Biochemist: A tyrosine in one of the target's loops is met by two binder helices at once. The target is a ZP domain-containing protein from Pleistophoridae, possibly just one domain of it, and the binder is a 77-residue minibinder.

Target sequence: MQGFFNVCSLLSKRLNILRKYTTTLSITPTQVYTSRFFLELPAFTNHSFSINSTALCQIAQCSFTYQLTADTLELVGNSGSCTLKQKIMVGEVDQNDLYVDEPLISFECPVEFVKFVIKLEGRSTMEMRVSDDGTVQCGVHEVINYNFTFKACKVRISNVESIDVKVRVGDLLFMEDLLDNMMVFCVFEDFLLVYCYDQGSTLAVRVNILV

Starting binder: MSEENLRFILSNVDPPSVFTLYILRRSAQLWKRLDKAEEEGDEEEKRRVEEELEELERMIRVFKRLYEEYLRRKARQ

Predicted structure:
Amino acid sequence: MQGFFNVCSLLSKRLNILRKYTTTLSITPTQVYTSRFFLELPAFTNHSFSINSTALCQIAQCSFTYQLTADTLELVGNSGSCTLKQKIMVGEVDQNDLYVDEPLISFECPVEFVKFVIKLEGRSTMEMRVSDDGTVQCGVHEVINYNFTFKACKVRISNVESIDVKVRVGDLLFMEDLLDNMMVFCVFEDFLLVYCYDQGSTLAVRVNILV
Amino acid sequence: MSEENLRFILSNVDPPSVFTLYILRRSAQLWKRLDKAEEEGDEEEKRRVEEELEELERMIRVFKRLYEEYLRRKARQ
């Protein structure tokens, strides 16, 4: 348990991102995840449980003695002359259904594309045409229609010449917190998988494709 | 990653998500190496990375076969 919380302390930036978007996290020996966010753990724990995301971030920044039961994580720590005891409810993990076949197309975008997207209205819908030559054409459909094109994306995998997807901009706004990372977009029939890697672990995010 | 390691994953953890995150991480690592090799003109490193990417593609196909077998076995229970 202590080694796991030390790893969580090292990943505290990534865990704080998850806290912004979710209330409850599922934790297994290999991952911290929700229905949309999947964070690879570089070290393993022997435990699987769900926990409040704010509580996990607080633990990850502190040193405590721990005891885990079936439904409770008990923490005992000291702050100056004060002994602090906490009981945090834990639960069972959610189903993890992250499985992908080969994507229709995978591409990397320069940070300039990400910076443009995160400035759009979150409730907007964006159509994207991704071409195997690295061109990404975007249309935003609101009261007025406007279009923009970015031509410098690096295509990593291509099984189609082009594909059109429609996404809600709000589902991409998490990228604002990851601007210093390489972002890879993997297009599947039913969803995008957007992920980044730094030297610690992979964070992958499922984004629904709108009909 | 070997076929034996893939069978171990399928037996002992939530298999699809573990494999998925591994493939994403490994791909990103290899793409970074490829980009660096191209920038530096290191043709030998470029060749090594391309071979590793091909091996990754083979591993994906092996995992698909094993996962389909796993799903069929589970459906009979």

Structural biologist: That tyrosine is Y99, and the site combines its loop with neighbouring strands. Every structure and every gain or loss in binding here is computed, and none has been checked by measurement.

Biochemist: Take L24→F, in binder helix 2. The leucine rests on target L193 and Y195.

Structural biologist: Predicted affinity is far lower, and the binder has no reliable placement. The rigid ring probably needs more room than these strands allow.

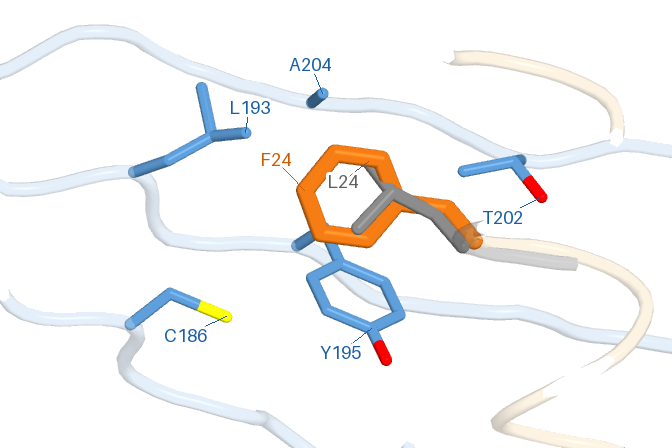
L24→F laid onto the baseline's pose near target L193 and Y195, with the old side chain gray, the new one orange and target residues blue. In every panel, a dashed line is a polar contact in that particular model; the text counts only contacts that most of the models share.

Biochemist: What about Y67→R, in helix 3? The tyrosine lies against target Y99.

Structural biologist: It comes out ahead in the prediction and becomes the baseline. Arginine keeps that contact. Its positive charge may suit both the aromatic ring and this acidic loop, though no new salt bridge appears.

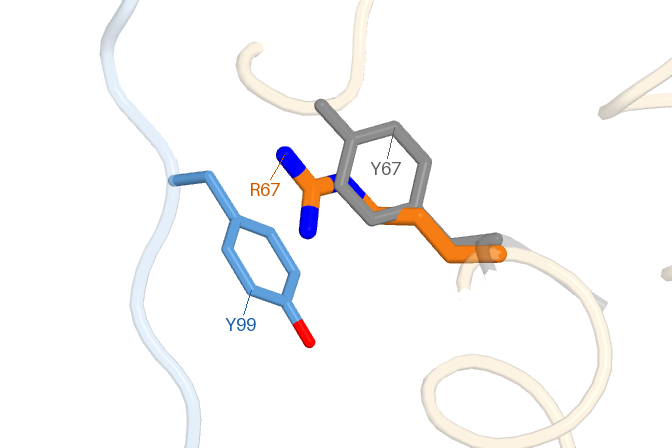
Y67→R beside target Y99.

Biochemist: And Q29→E? This helix 2 glutamine touches target Y197 and hydrogen-bonds to it.

Structural biologist: It is predicted to be harmless, without a gain, so Q29 stays. Glutamate has nearly the same shape and preserves both interactions.

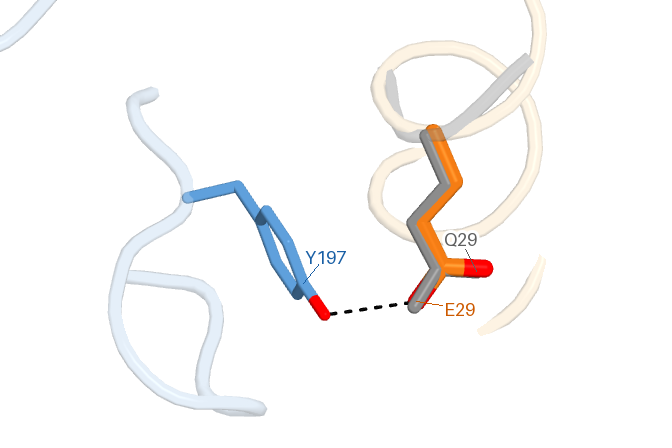
Q29→E beside target Y197.

Biochemist: How do S17→T and L21→Y fare together? In helix 2, S17 hydrogen-bonds to target Q31 and N96, touches L98 and pairs backbones with it. L21 contacts target Q31, E40 and L98.

Structural biologist: They are expected to hurt badly, leaving no trustworthy pose. An added methyl or a large ring could crowd this area, but I can't separate their effects.

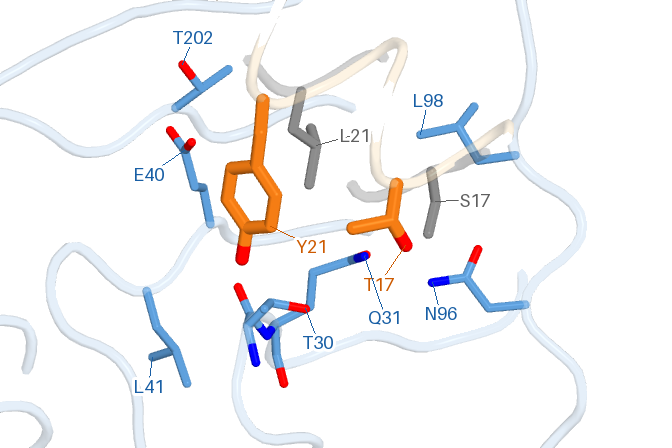
S17→T and L21→Y laid onto the baseline's pose near target Q31, E40, N96 and L98.

Biochemist: Suppose L21→D comes with L24→Q. L21 has those same partners, while L24 touches target L193, Y195 and T202 and has a backbone hydrogen bond with Y195.

Structural biologist: That design falls far behind in the prediction, and its placement is uncertain. Two hydrophobic contacts turn polar, and the aspartate would sit near the target's negative E40. Either change could be responsible.

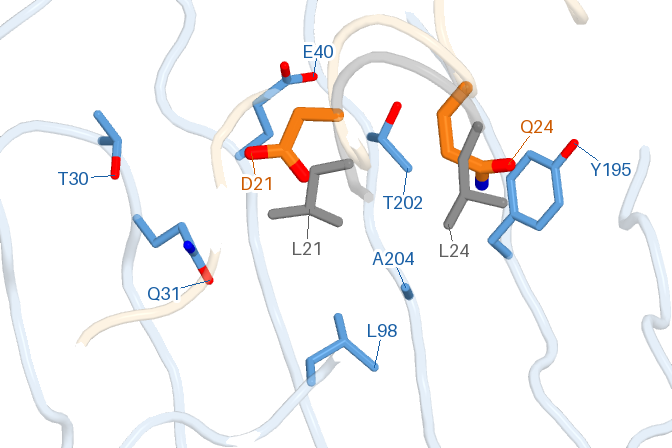
L21→D and L24→Q laid onto the baseline's pose near target E40, L98 and Y195.

Biochemist: Then R25→Y, also in helix 2? The arginine lies along target E40 and Y197, forming a salt bridge with E40.

Structural biologist: It is predicted to be very harmful, with no dependable pose. Tyrosine cannot supply the charge, so losing the salt bridge is a likely cause, perhaps along with the ring's width.

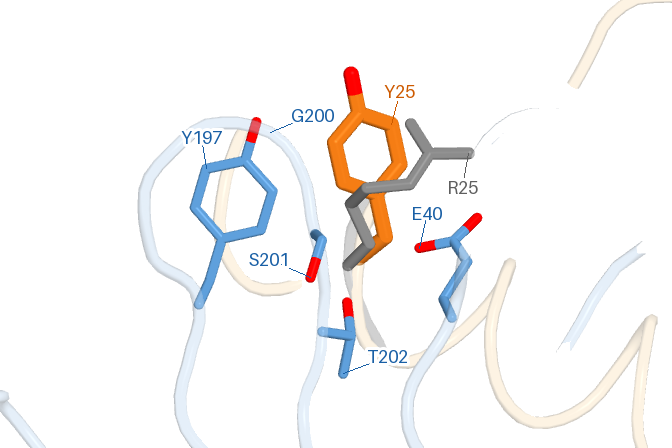
R25→Y near target E40 and Y197.

Biochemist: Consider T20→Q. This helix 2 threonine touches target L98 and hydrogen-bonds to the backbone of V100.

Structural biologist: Predicted affinity is lower, so T20 stays. Glutamine keeps the hydrogen bond but leans on V100 instead of L98, while binder L21 picks up target T202. A short, branched side chain seems to fit better against L98.

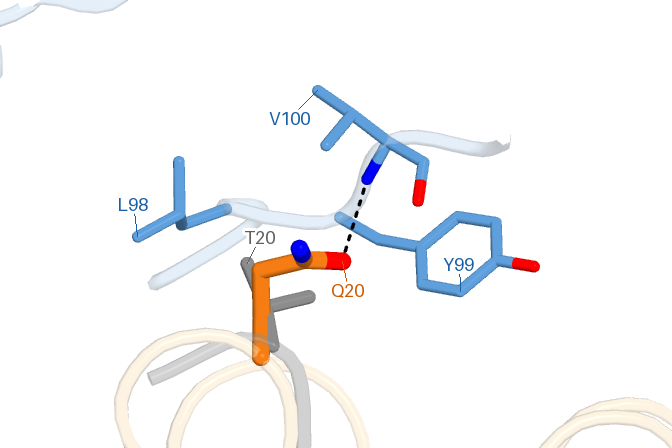
T20→Q beside target L98, Y99 and V100.

Biochemist: What of A28→F with I60→V? A28, in helix 2, only grazes target Y195 and Y197. I60, in helix 3, makes no consistent contact.

Structural biologist: The pair is expected to help, and both enter the baseline. F28 reaches target M182, V184, Y195 and Y197, while V60 just brushes D101. Filling that hydrophobic patch is a plausible explanation, but neither change is assessed alone.

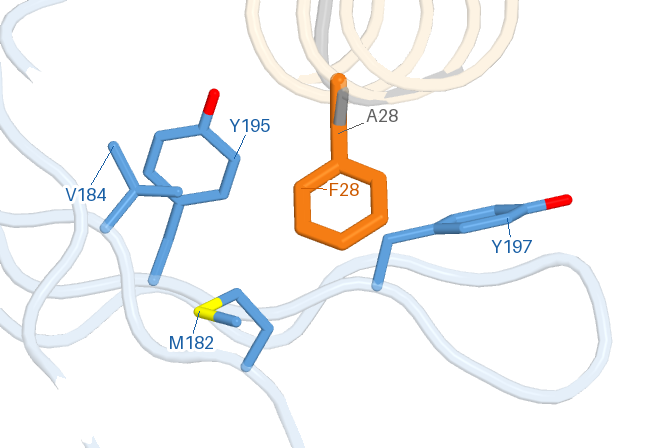
A28→F among target M182, V184, Y195 and Y197.

Biochemist: And E57→R? That helix 3 glutamate has no lasting contact with the target.

Structural biologist: It is predicted to be helpful and is carried forward. Arginine makes only glancing contact with target E102, so the benefit may be electrostatic, from reversing a charge near an acidic loop. Elsewhere, binder P16 gains target D97, and binder S17 stops nestling against L98.

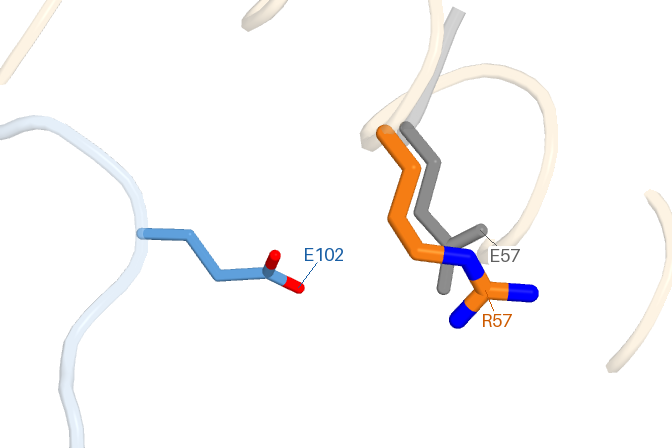
E57→R near target E102.

Biochemist: How about F63→Y, where the helix 3 phenylalanine sits against target Y99?

Structural biologist: It comes out behind in the prediction, so F63 remains. Tyrosine still meets Y99, but binder L21 loses target L98. The hydroxyl may be awkward to accommodate and nudge the binder.

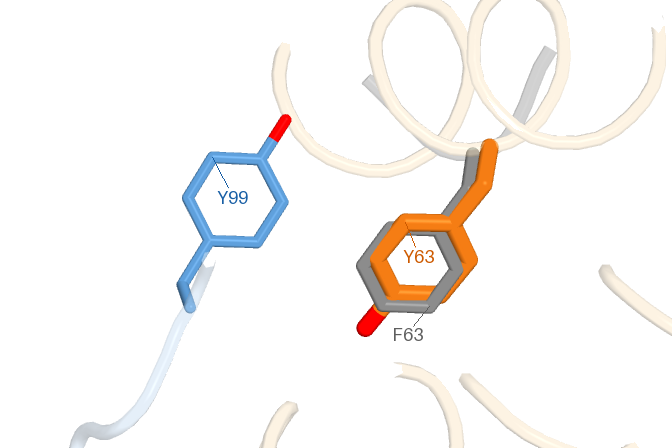
F63→Y beside target Y99.

Biochemist: Take L21→I, with the leucine touching target Q31, E40 and L98.

Structural biologist: Predicted affinity is about the same, and the baseline keeps leucine. Isoleucine holds E40 and L98 and trades Q31 for T202. Binder S17 loses its hydrogen bonds to target Q31 and N96. Binder D14 and P15 reach target Q95, although D14 also nears the like-charged D97. These shifts may cancel out.

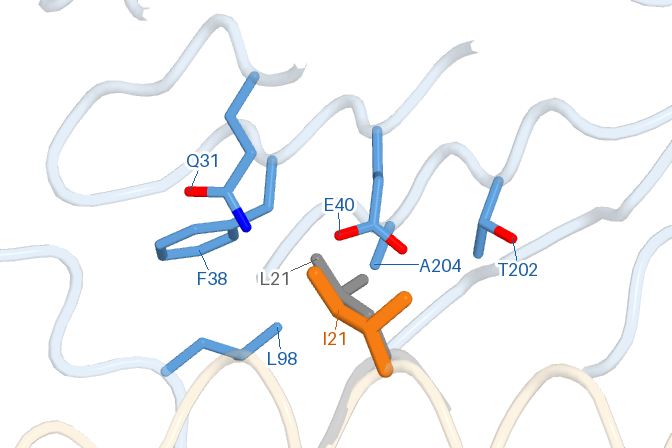
L21→I among target Q31, E40, L98 and T202.

Biochemist: What does P15→Y do? The proline, in the loop before helix 2, skims target N96.

Structural biologist: The prediction is roughly level, so proline stays. Tyrosine touches and hydrogen-bonds to N96, and binder S17 settles against L98 again. However, binder P16 loses target D97, R67 loses Y99, and T20 loses a hydrogen bond to the L98 backbone. The gains are apparently offset.

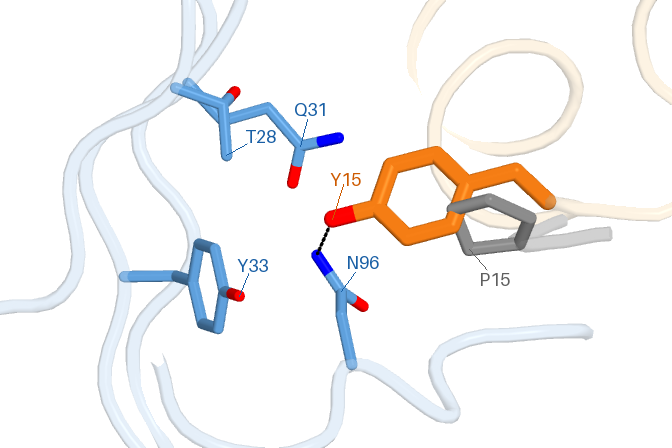
P15→Y near target Q31, Y33 and N96.

Biochemist: And K32→E? This helix 2 lysine forms a salt bridge with target E108 and sits near the target's positive R156.

Structural biologist: It is expected neither to help nor to hurt, and K32 is kept. Glutamate makes no stable contact. Perhaps an attraction and a repulsion disappear together.

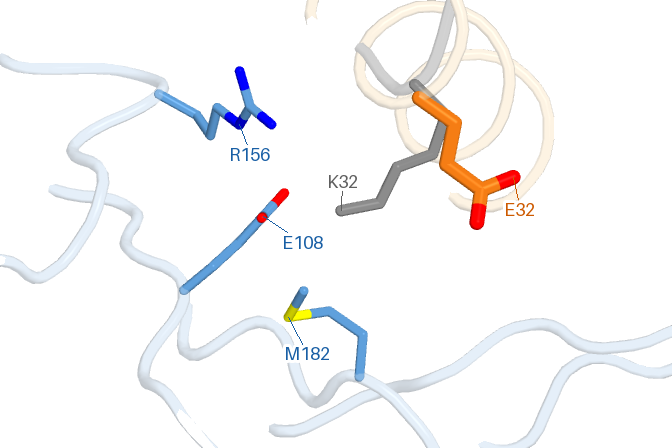
K32→E near target E108 and R156.

Biochemist: Consider P16→E with S17→E, at the start of helix 2. P16 rests on target D97 and Y99. S17 hydrogen-bonds to target Q31, N96 and the L98 backbone.

Structural biologist: Predicted affinity is much lower. E16 moves to L98, while E17 touches target T28 and makes backbone hydrogen bonds with T30 and Q31. The backbone pairing with L98 is gone. Two negative charges near target D97 may dislodge this end of the helix, though their shares are unknown.

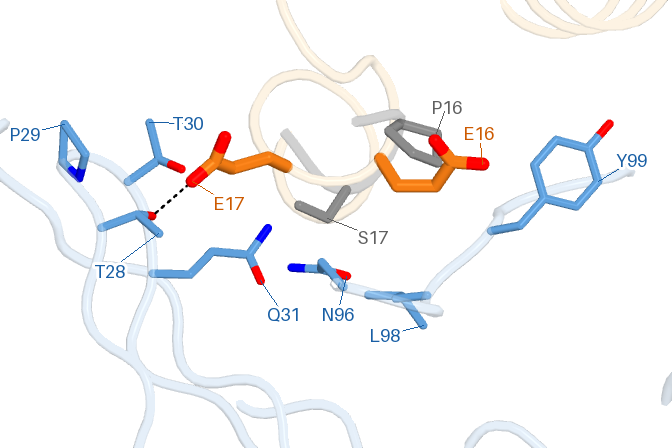
P16→E and S17→E near target T30, Q31, L98 and Y99.

Biochemist: What about P15→L with L21→Q? P15 lightly touches target N96, and L21 meets target Q31, E40 and L98.

Structural biologist: The design comes out far behind in the prediction. L15 finds no regular partner. Q21 keeps E40 and L98 and hydrogen-bonds to T202, and binder R25 gains target Y195 and T202. But binder P16 loses target D97 and Y99, and S17 loses its bond to Q31. A polar residue at 21 may shift the helix, though replacing the proline could also contribute.

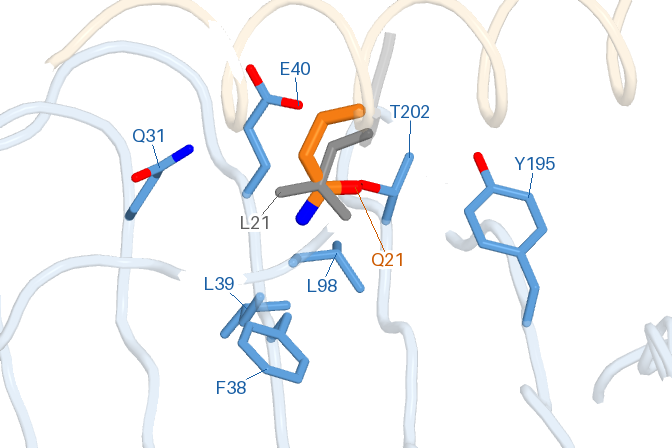
L21→Q among target Q31, E40, L98 and T202.

Biochemist: Which design is best overall?

Structural biologist: The one carrying Y67→R, A28→F, I60→V and E57→R. It comes out far ahead of the start in the prediction, and its interface is modelled with confidence.

Final binder: MSEENLRFILSNVDPPSVFTLYILRRSFQLWKRLDKAEEEGDEEEKRRVEEELEELRRMVRVFKRLREEYLRRKARQ

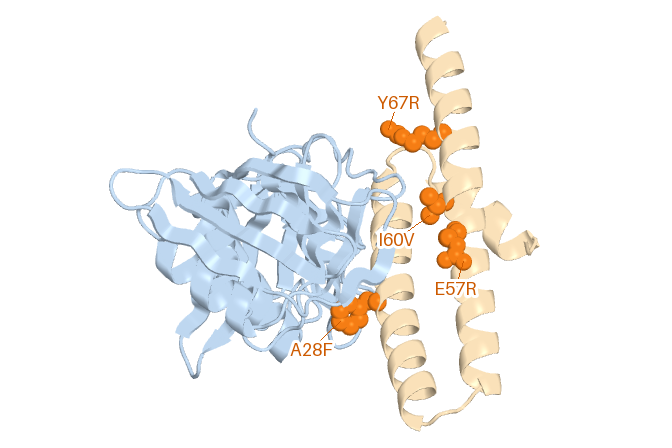
The final complex, with the target pale blue, the binder pale orange and side chains that differ from the start as orange spheres.

Biochemist: So what does this target want from a binder?

Structural biologist: Along helix 2, the predictions favor leucine or isoleucine at 21, leucine at 24 against target L193 and Y195, and arginine at 25 for target E40. Phenylalanine at 28 covers the hydrophobic patch, though its support comes jointly with V60. Binder W31 and D35, both unvaried, meet the strands around target R156.

At the target's loop, they favor keeping P16 and S17, with its backbone pairing to L98, and a compact threonine at 20. From helix 3, they favor phenylalanine at 63 and arginine at 67 against target Y99, and arginine at 57 near E102. Binder K64, also unvaried, pairs with target D101. Positions 15, 29 and 32 each tolerate the one change made there alone.

They argue against phenylalanine at 24, tyrosine at 25 or 63, and glutamine at 20. On the weaker evidence of paired changes, they also discourage polar or bulky residues at 21, glutamine at 24, and acidic residues at 16 and 17.